Side-chain replacements in a minibinder against a HAD hydrolase

The target was HAD hydrolase, family IA, variant 3.

Target sequence: MNIKELVTGYDTVIFDLGGVVLDLHYEATIEAFQKLGSEHFDELYSQALQTDLFDRYETGRISSLHFINKVKELLPGSVSPNEVVAAWNAMIKTFRPEKLILLEQLLNTHTTALLSNTNDLHMTYVRRKLKEISEKELEDYFHYTFLSHELKMRKPYKETFLHVCEQMKVKPDRVLFIDDSRQHIEGAKEAGINAFLFPQNQPF

Starting binder sequence: MESLQEFFEENFPFVKSPYEYMLLYELAKRNLDKTLEEIKEKVKKVFPDDPGKLAKILENISPEQFEKLKEFVRSR

In silico complex, binder last:
Amino acid sequence: MNIKELVTGYDTVIFDLGGVVLDLHYEATIEAFQKLGSEHFDELYSQALQTDLFDRYETGRISSLHFINKVKELLPGSVSPNEVVAAWNAMIKTFRPEKLILLEQLLNTHTTALLSNTNDLHMTYVRRKLKEISEKELEDYFHYTFLSHELKMRKPYKETFLHVCEQMKVKPDRVLFIDDSRQHIEGAKEAGINAFLFPQNQPF
Amino acid sequence: MESLQEFFEENFPFVKSPYEYMLLYELAKRNLDKTLEEIKEKVKKVFPDDPGKLAKILENISPEQFEKLKEFVRSR
């Protein structure tokens, strides 16, 4: 699959961040939290699911401090806030320089956007990772940057896709959306957006 | 190659967050010796009056889906 060829049919392209632009490994965070407090896991994880903790954080309904404190309540008392943050960020791997080069090129030929389900703790770390290989800010690679915790809405919901099209003043049917999640692709299609399922963590 | 996301999106389409995938994965990993019904009873004991999101997710999982999740966990 060749992203350069794919985008030629569209005026506007929306990219996912994790698994598309930035390499992402969820299992690293699973393993990191296991090391911090595996013996209390069943009851504590059940509480996190029951309260929608992660969804509320991803949609900006709770602060990072509140999130850290709630996760810390699910772990042994000896676990520090910094250990929670390190485990939370463990899934975030690397940017690939060649992807950043293509994104820069596309600024000259397309209207481009980033649409990410994310949170403040992850974004702080993502920006640090980017600075390791680029003098540019994340927002310099796109005409628009949409982050779920700032929008207070997230993929895969149709309203999120319609909202970003409205903000960009583009018709959904003239947009290509590139994401590694089948659910996000289906949500974009429900909004009338053309969508391409990208194989997670692969080259462009 | 079957990632956590690919597995859950294919087999549990009603679960809409990668963090929910991670939590369900861990629940299964710690309860490999239990049936889905045993886990539902355990959750009911902890949250007797609150249907909560976990309880709702478990009601939508078939025994066959839960066994697939256990197999996925064991393969890792």

All structures and binding effects described here were predicted by computation, not measured.

1. The first trial made the replacements Glu9Val and Asp50Pro. In the binder's first helix, Glu9 had hydrogen-bonded to target Ser181 and the Arg182 backbone, while Asp50, in a loop, had grazed target Gln50. In this variant, predicted recognition of the target was poorer than in the starting design, which remained the incumbent, or best design so far. The complex could not be modelled reliably, so loss of the Glu9 hydrogen bonds was only a possible cause.

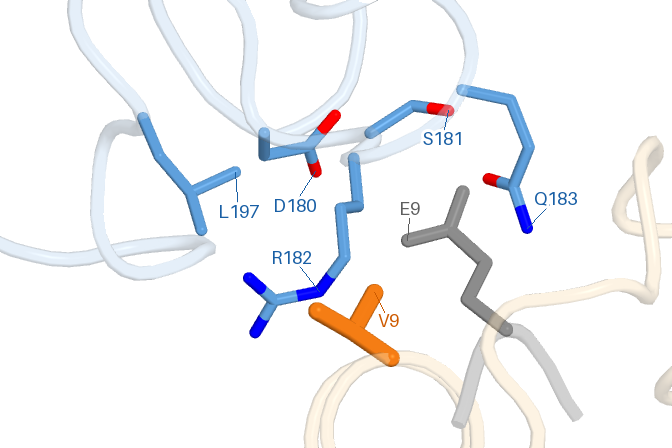
Glu9Val, with the old side chain in gray, the new one in orange, and target Asp180, Ser181, Arg182 and Gln183 in blue. Here and below, any dashes link polar atoms that lie close in one sampled model; only those that persist from model to model count as bonds in the text.

2. Glu26Ala, Asn31His and Phe47His were tried together. Glu26, in the second helix, had lain against target Ile30, Phe41 and Tyr45 and hydrogen-bonded to Gln34. In the loops, Asn31 had skimmed target Asp42, and Phe47 had rested on target Ser46, Gln47 and Gln50. Once these replacements were in the sequence, predicted affinity was far higher, and all three were kept. Ala26 bonded to Gln34 through its backbone, His31 hydrogen-bonded to Asp42, and His47 stayed against Gln47. Binder Tyr19 also gained a hydrogen bond to target Glu58. Removing a carboxylate from largely hydrophobic surroundings may have helped, although no replacement was tested alone.

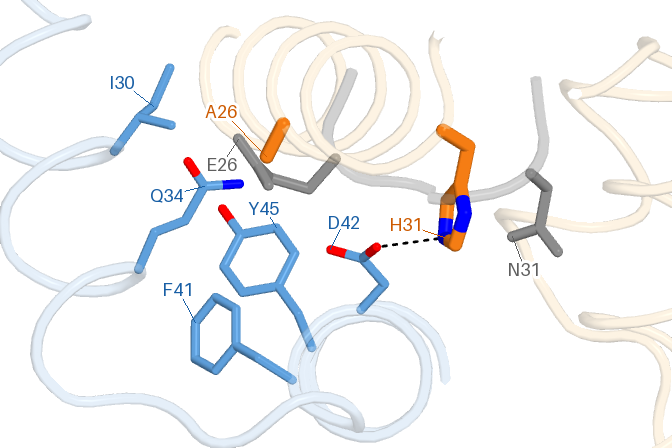
Glu26Ala and Asn31His with target Ile30, Gln34, Phe41, Asp42 and Tyr45.

3. The next trial combined Leu4Ala, Tyr21Phe and Arg76Val. Leu4 had leaned on target Glu27, the terminal Arg76 had formed a salt bridge with that same residue, and Tyr21 had hydrogen-bonded to target Gln183. The computed change in binding was a decrease, and the incumbent stood. Ala4 scarcely reached Glu27, Val76 touched it without pairing with its charge, and Phe21, lacking the hydroxyl, lay against target Tyr26. Any of the lost interactions could have contributed.

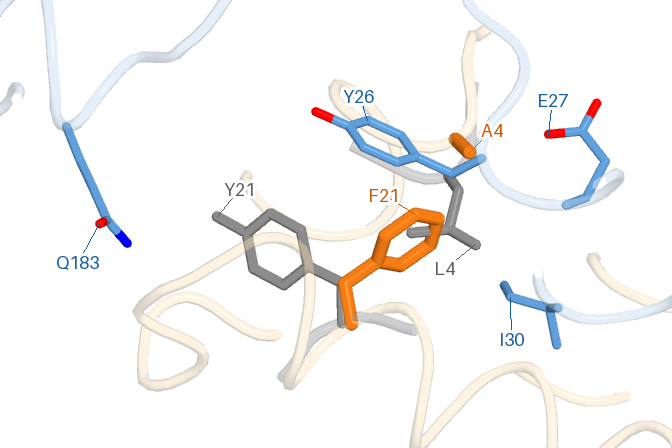
Leu4Ala and Tyr21Phe with target Tyr26, Glu27, Ile30 and Gln183.

4. Glu20Ser and Tyr25Asn altered the second helix, where Glu20 had brushed target Leu49 and Tyr25 had covered target Glu27 and Ile30. In this variant, modelled recognition was poorer than in the incumbent. Ser20 remained peripheral, while Asn25 reached only Ile30. Binder Leu4 shifted from target Glu27 to Tyr26, and binder Tyr19 lost its hydrogen bond to target Glu58. A small amide probably could not supply the broad surface of an aromatic ring.

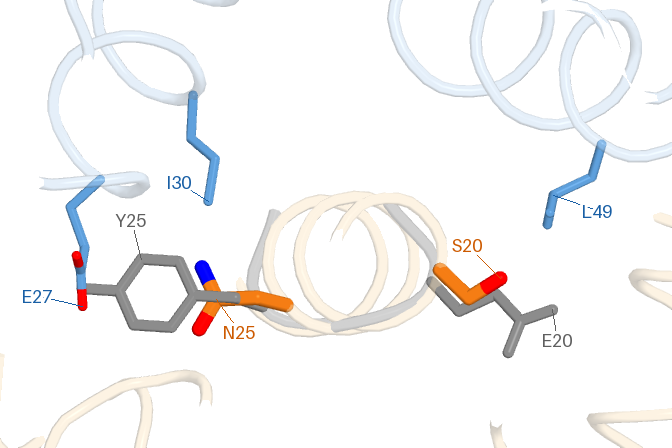
Tyr25Asn and Glu20Ser with target Glu27, Ile30 and Leu49.

5. Glu9Gln was paired with Val15Leu. Glu9 had hydrogen-bonded to target Ser181 and the Arg182 backbone, and the loop residue Val15 had bonded through its own backbone to target Gln183. With both in the sequence, predicted affinity was higher, and this design became the incumbent. Gln9 hydrogen-bonded to the backbones of target Asp180 and Arg182, while Leu15 preserved the bond to Gln183. An amide can donate hydrogen bonds as well as accept them, which may suit this stretch of backbone better than glutamate or valine, though Leu15 may also have contributed.

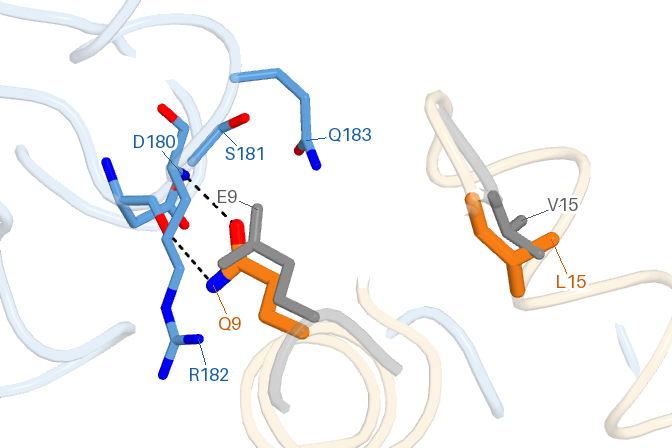
Glu9Gln and Val15Leu with target Asp180, Ser181, Arg182 and Gln183.

6. Arg30Lys and Lys42Arg exchanged basic residues. Arg30 had formed a salt bridge with target Asp42 and hydrogen bonds to the backbones of target Ser38 and Glu39; Lys42, in the third helix, had no consistent partner. The calculation showed essentially no change in binding, and neither replacement was adopted. Lys30 retained the links to Asp42 and Glu39, and Arg42 found no lasting contact. Conserving the positive charge at position 30 apparently sufficed.

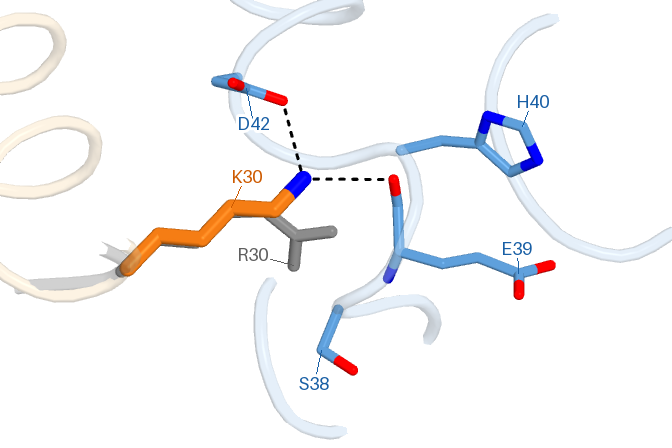
Arg30Lys with target Ser38, Glu39, His40 and Asp42.

7. Gln5His and Tyr25Trp came next. Gln5 had hydrogen-bonded to both the side chain and backbone of target Asp180, and Tyr25 had lain across target Glu27 and Ile30. Predicted recognition by this variant fell below that of the incumbent. His5 kept only the backbone bond, while touching target Tyr26, Asp180, Ser181 and Gln200, and Trp25 met the same partners as tyrosine. The lost hydrogen bond or the bulkier rings may have mattered, but the contacts gave no clear explanation.

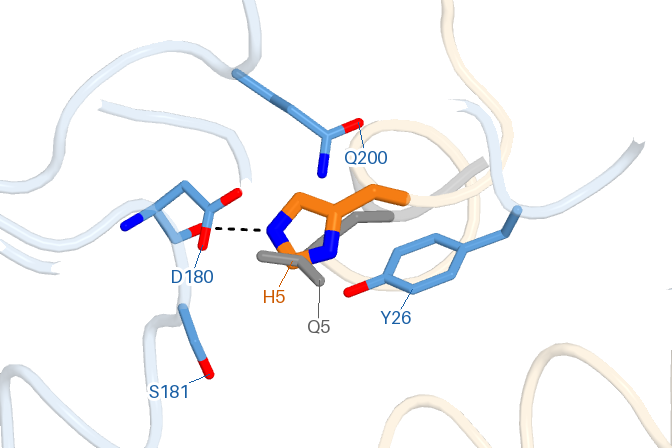
Gln5His with target Tyr26, Asp180, Ser181 and Gln200.

8. This trial introduced Glu6Asp, Pro18Lys and Leu27Ala. Glu6 had hydrogen-bonded to the backbone of target Gln200; in the second helix, Pro18 had rested on target Tyr26 and Leu27 on target Asp42. Once the three were in place, computed affinity was higher, and they were carried forward. Asp6 kept the hydrogen bond and added contact with target Pro199, Lys18 remained on Tyr26, and Ala27 hardly reached Asp42. Binder Tyr19 settled against target Leu49 and Glu58. The helices may have seated better, but the benefit could not be assigned to one replacement.

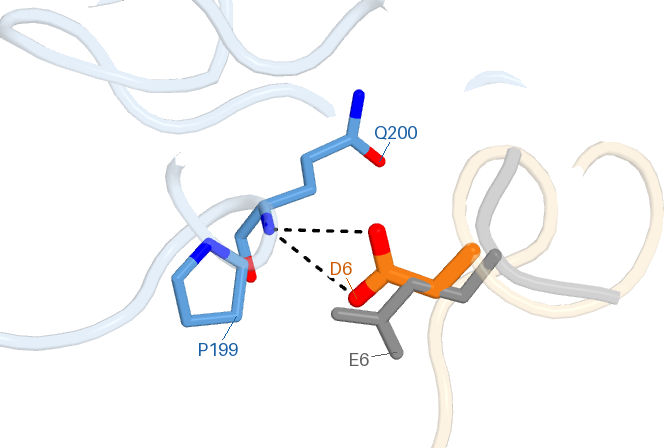
Glu6Asp with target Pro199 and Gln200.

9. Leu23Ala was combined with Lys42Arg. Leu23, midway along the second helix, had contacted target Tyr45 and Ser46, while Lys42 now grazed target His40 and Glu43. The predicted change in binding was negligible, leaving the incumbent in place. Ala23 still touched Tyr45, and Arg42 had no stable partner. Binder Tyr19 lost contact with target Leu49 and Trp88, but binder Lys18 gained a salt bridge to target Glu58 and binder Met22 reached Tyr45. These shifts may have offset one another.

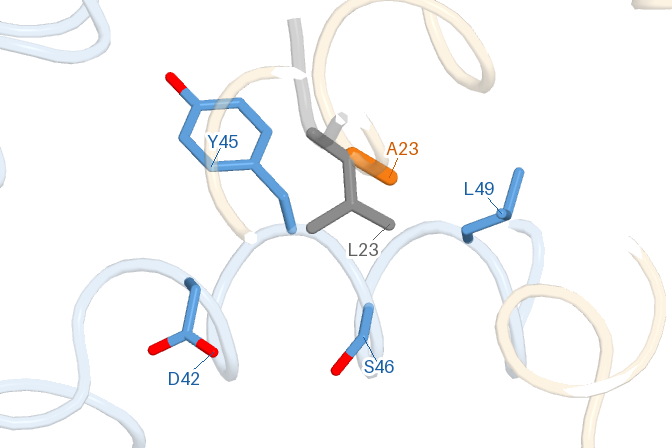
Leu23Ala with target Asp42, Tyr45, Ser46 and Leu49.

10. Leu23Gln and Arg30Asn replaced the leucine beside target Tyr45 and Ser46 and the arginine paired with target Asp42. In this variant, recognition was predicted to be poorer than in the incumbent. Gln23 kept the leucine's partners, reached target Leu49 and hydrogen-bonded to the Ser46 backbone, whereas Asn30 offered Asp42 only a neutral hydrogen bond. Since lysine had been tolerated at position 30, loss of charge was a plausible cause, although a cost from burying the glutamine amide could not be excluded.

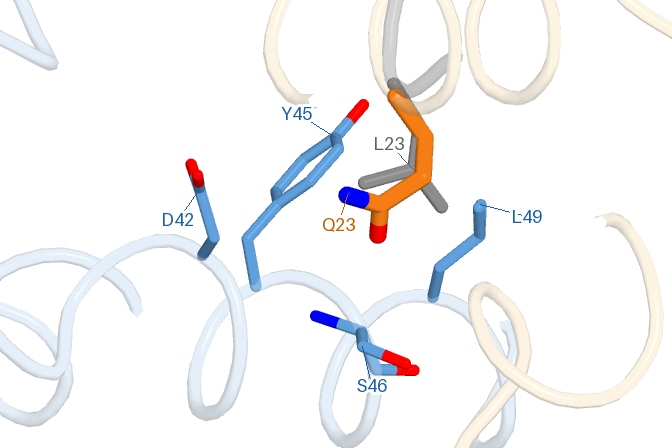
Leu23Gln with target Asp42, Tyr45, Ser46 and Leu49.

11. Lys18Met and His47Ser were examined together. Lys18 had lain along target Tyr26, and His47 against target Gln47. The computed effect on binding was a large decrease, and both were discarded. Met18 still met Tyr26, but Ser47 made no persistent contact. Elsewhere, binder Gln5 and Asp6 lost interactions with target Gln200, and binder Tyr19 parted from target Leu49. Losing either the histidine ring or a positive charge near target Glu58 may have unsettled the wider interface.

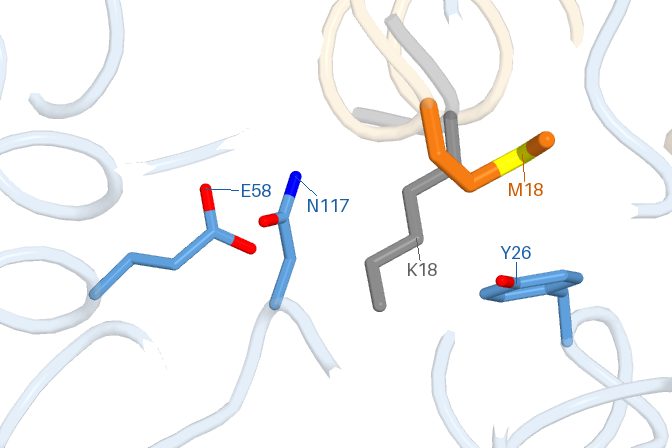
Lys18Met with target Tyr26, Glu58 and Asn117.

12. Asp50Thr accompanied Lys56Ser. Asp50 had hydrogen-bonded through its backbone to target Gln47, and Lys56, in the fourth helix, had only brushed target Gln50. With these in the sequence, expected affinity was about unchanged, and the incumbent was retained. Thr50 made the same backbone bond, while Ser56 had no regular partner. Neither original side chain appeared to contribute much in this setting.

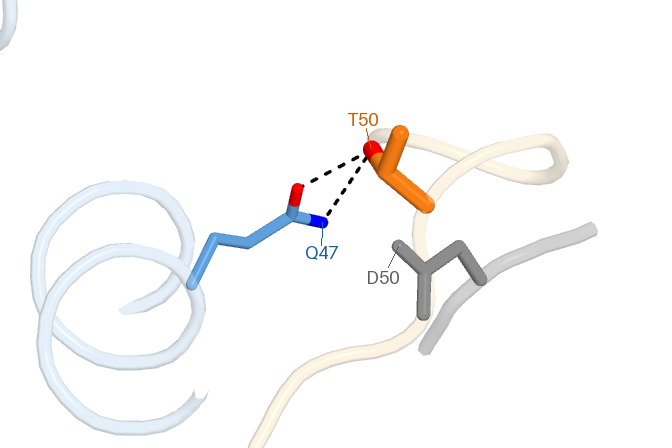
Asp50Thr with target Gln47.

13. Ser17Asp was tried with Lys42Arg. Ser17, just before the second helix, had made no sustained contact, and Lys42 had skimmed target His40 and Glu43. In this variant, predicted recognition improved over the incumbent, and both replacements were kept. Asp17 lightly touched target Gln183, and Arg42 formed a salt bridge with Glu43. Binder Lys18 also paired with target Glu58, and binder Leu23 reached target Leu49. Because Arg42 had brought neither its bridge nor a net gain in two earlier combinations, Asp17 may have helped position the binder, perhaps by stabilizing the start of the helix.

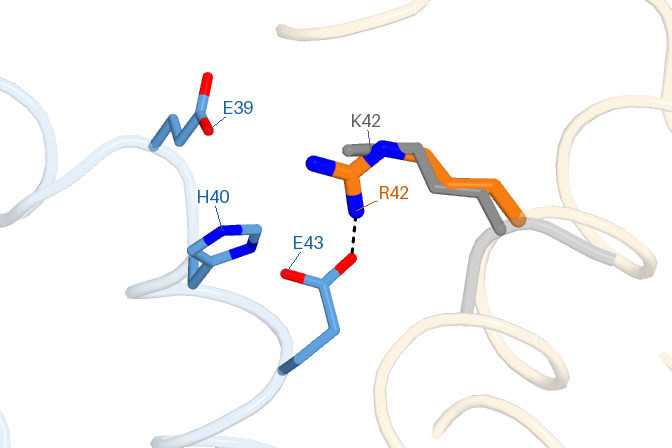
Lys42Arg with target Glu39, His40 and Glu43.

14. Leu23Val and Arg76Thr followed. Leu23 had sat against target Tyr45, Ser46 and Leu49, and Arg76 had formed a salt bridge with target Glu27. Once both were present, modelled affinity was lower, and neither was retained. Val23 fell short of Leu49, Thr76 scarcely met Glu27, and the bridge from binder Arg42 to target Glu43 disappeared. As alanine had been tolerated at position 23, smaller size alone seemed an unlikely cause; the lost salt bridges or valine's weak preference for helices fitted better.

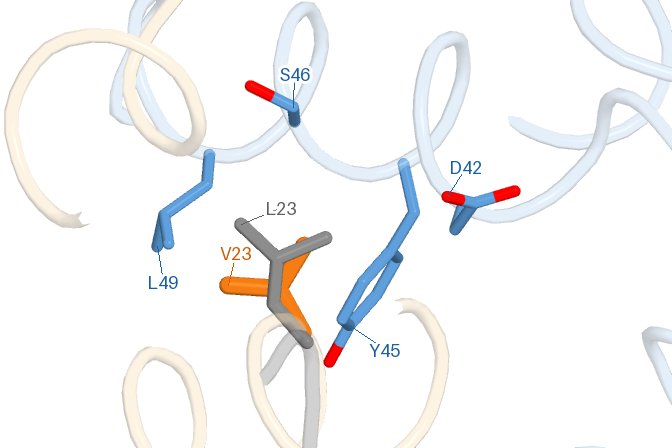
Leu23Val with target Asp42, Tyr45, Ser46 and Leu49.

15. Leu4Tyr was coupled with Gly52Thr. Leu4 had rested on target Tyr26 and Glu27, while the loop residue Gly52 had lightly touched target Ser46, Gln47 and Gln50. The predicted change in binding was a decrease, so the incumbent stood. Tyr4 added contact with target Ile30 and a backbone hydrogen bond to target Gln200, and Thr52 stayed marginal. However, binder Asp6 lost its hold on target Pro199 and Gln200, and binder Tyr19 left target Trp88. The larger ring may have displaced the first helix, or the loop may have needed glycine's flexibility.

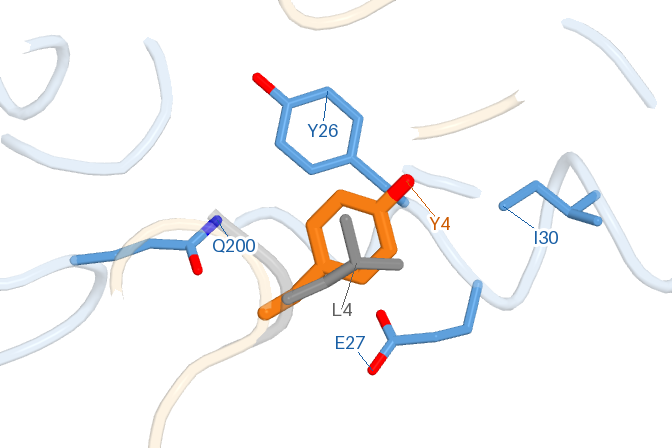
Leu4Tyr with target Tyr26, Glu27, Ile30 and Gln200.

16. Leu15Phe and Asp17Glu changed the loop between the first two helices. Leu15 had bonded through its backbone to target Gln183, which Asp17 had grazed. In this variant, computed recognition was poorer than in the incumbent. Phe15 kept the backbone bond, and Glu17 brushed target Leu49 and Arg154. Binder Glu10 lost a salt bridge to target Arg182, and binder Tyr21 a hydrogen bond to Gln183. Larger side chains may have distorted the loop, outweighing new hydrogen bonds near the binder's amino terminus.

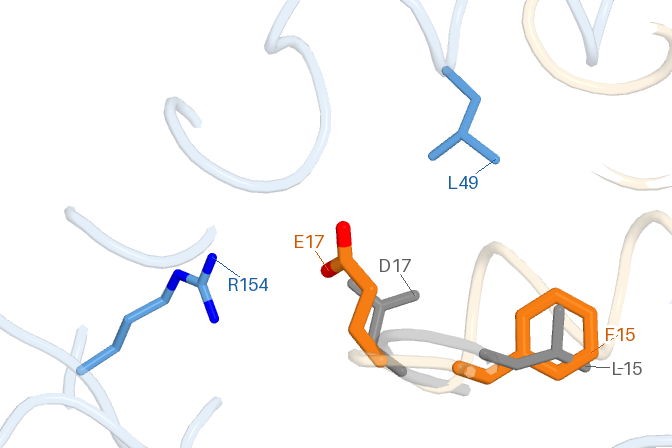
Leu15Phe and Asp17Glu with target Leu49 and Arg154.

The best design overall was that of trial 13, predicted to bind far better than the starting design and with a confidently modelled interface. It carried Glu6Asp, Glu9Gln, Val15Leu, Ser17Asp, Pro18Lys, Glu26Ala, Leu27Ala, Asn31His, Lys42Arg and Phe47His.

Final binder sequence: MESLQDFFQENFPFLKDKYEYMLLYAAAKRHLDKTLEEIKERVKKVHPDDPGKLAKILENISPEQFEKLKEFVRSR

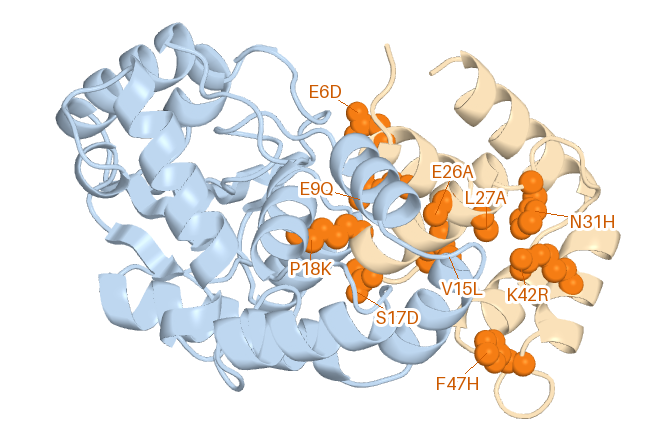
The whole final complex, with the target in pale blue, the binder in pale orange and side chains that differ from the start as orange spheres.

Although replacements were always tested in groups, the predictions favored a recognizable pattern. The binder's second helix carried the core, with aromatic Tyr19 against target Leu49, Phe54, Glu58 and Trp88, nonpolar Met22 against target Tyr26, Ile30 and Met91, and Tyr25 across target Glu27 and Ile30. Leucine or alanine suited position 23, and a small, uncharged residue suited position 26. In the first helix, the favored residues were a medium-sized Leu4, the amides Gln5 and Gln9 along the target backbone at Asp180 and Arg182, and a short Asp6 beside target Gln200.

Around this core, the predictions favored basic residues at binder positions 18, 30, 42 and 76, facing target Glu58, Asp42, Glu43 and Glu27 respectively, together with binder Asp17, His31 and His47. They disfavored designs that removed the positive charge at 18, 30 or 76, placed glutamate at 26, valine at 9 or serine at 47, changed the size of Leu4 or Tyr25, or enlarged the loop residues at 15 and 17.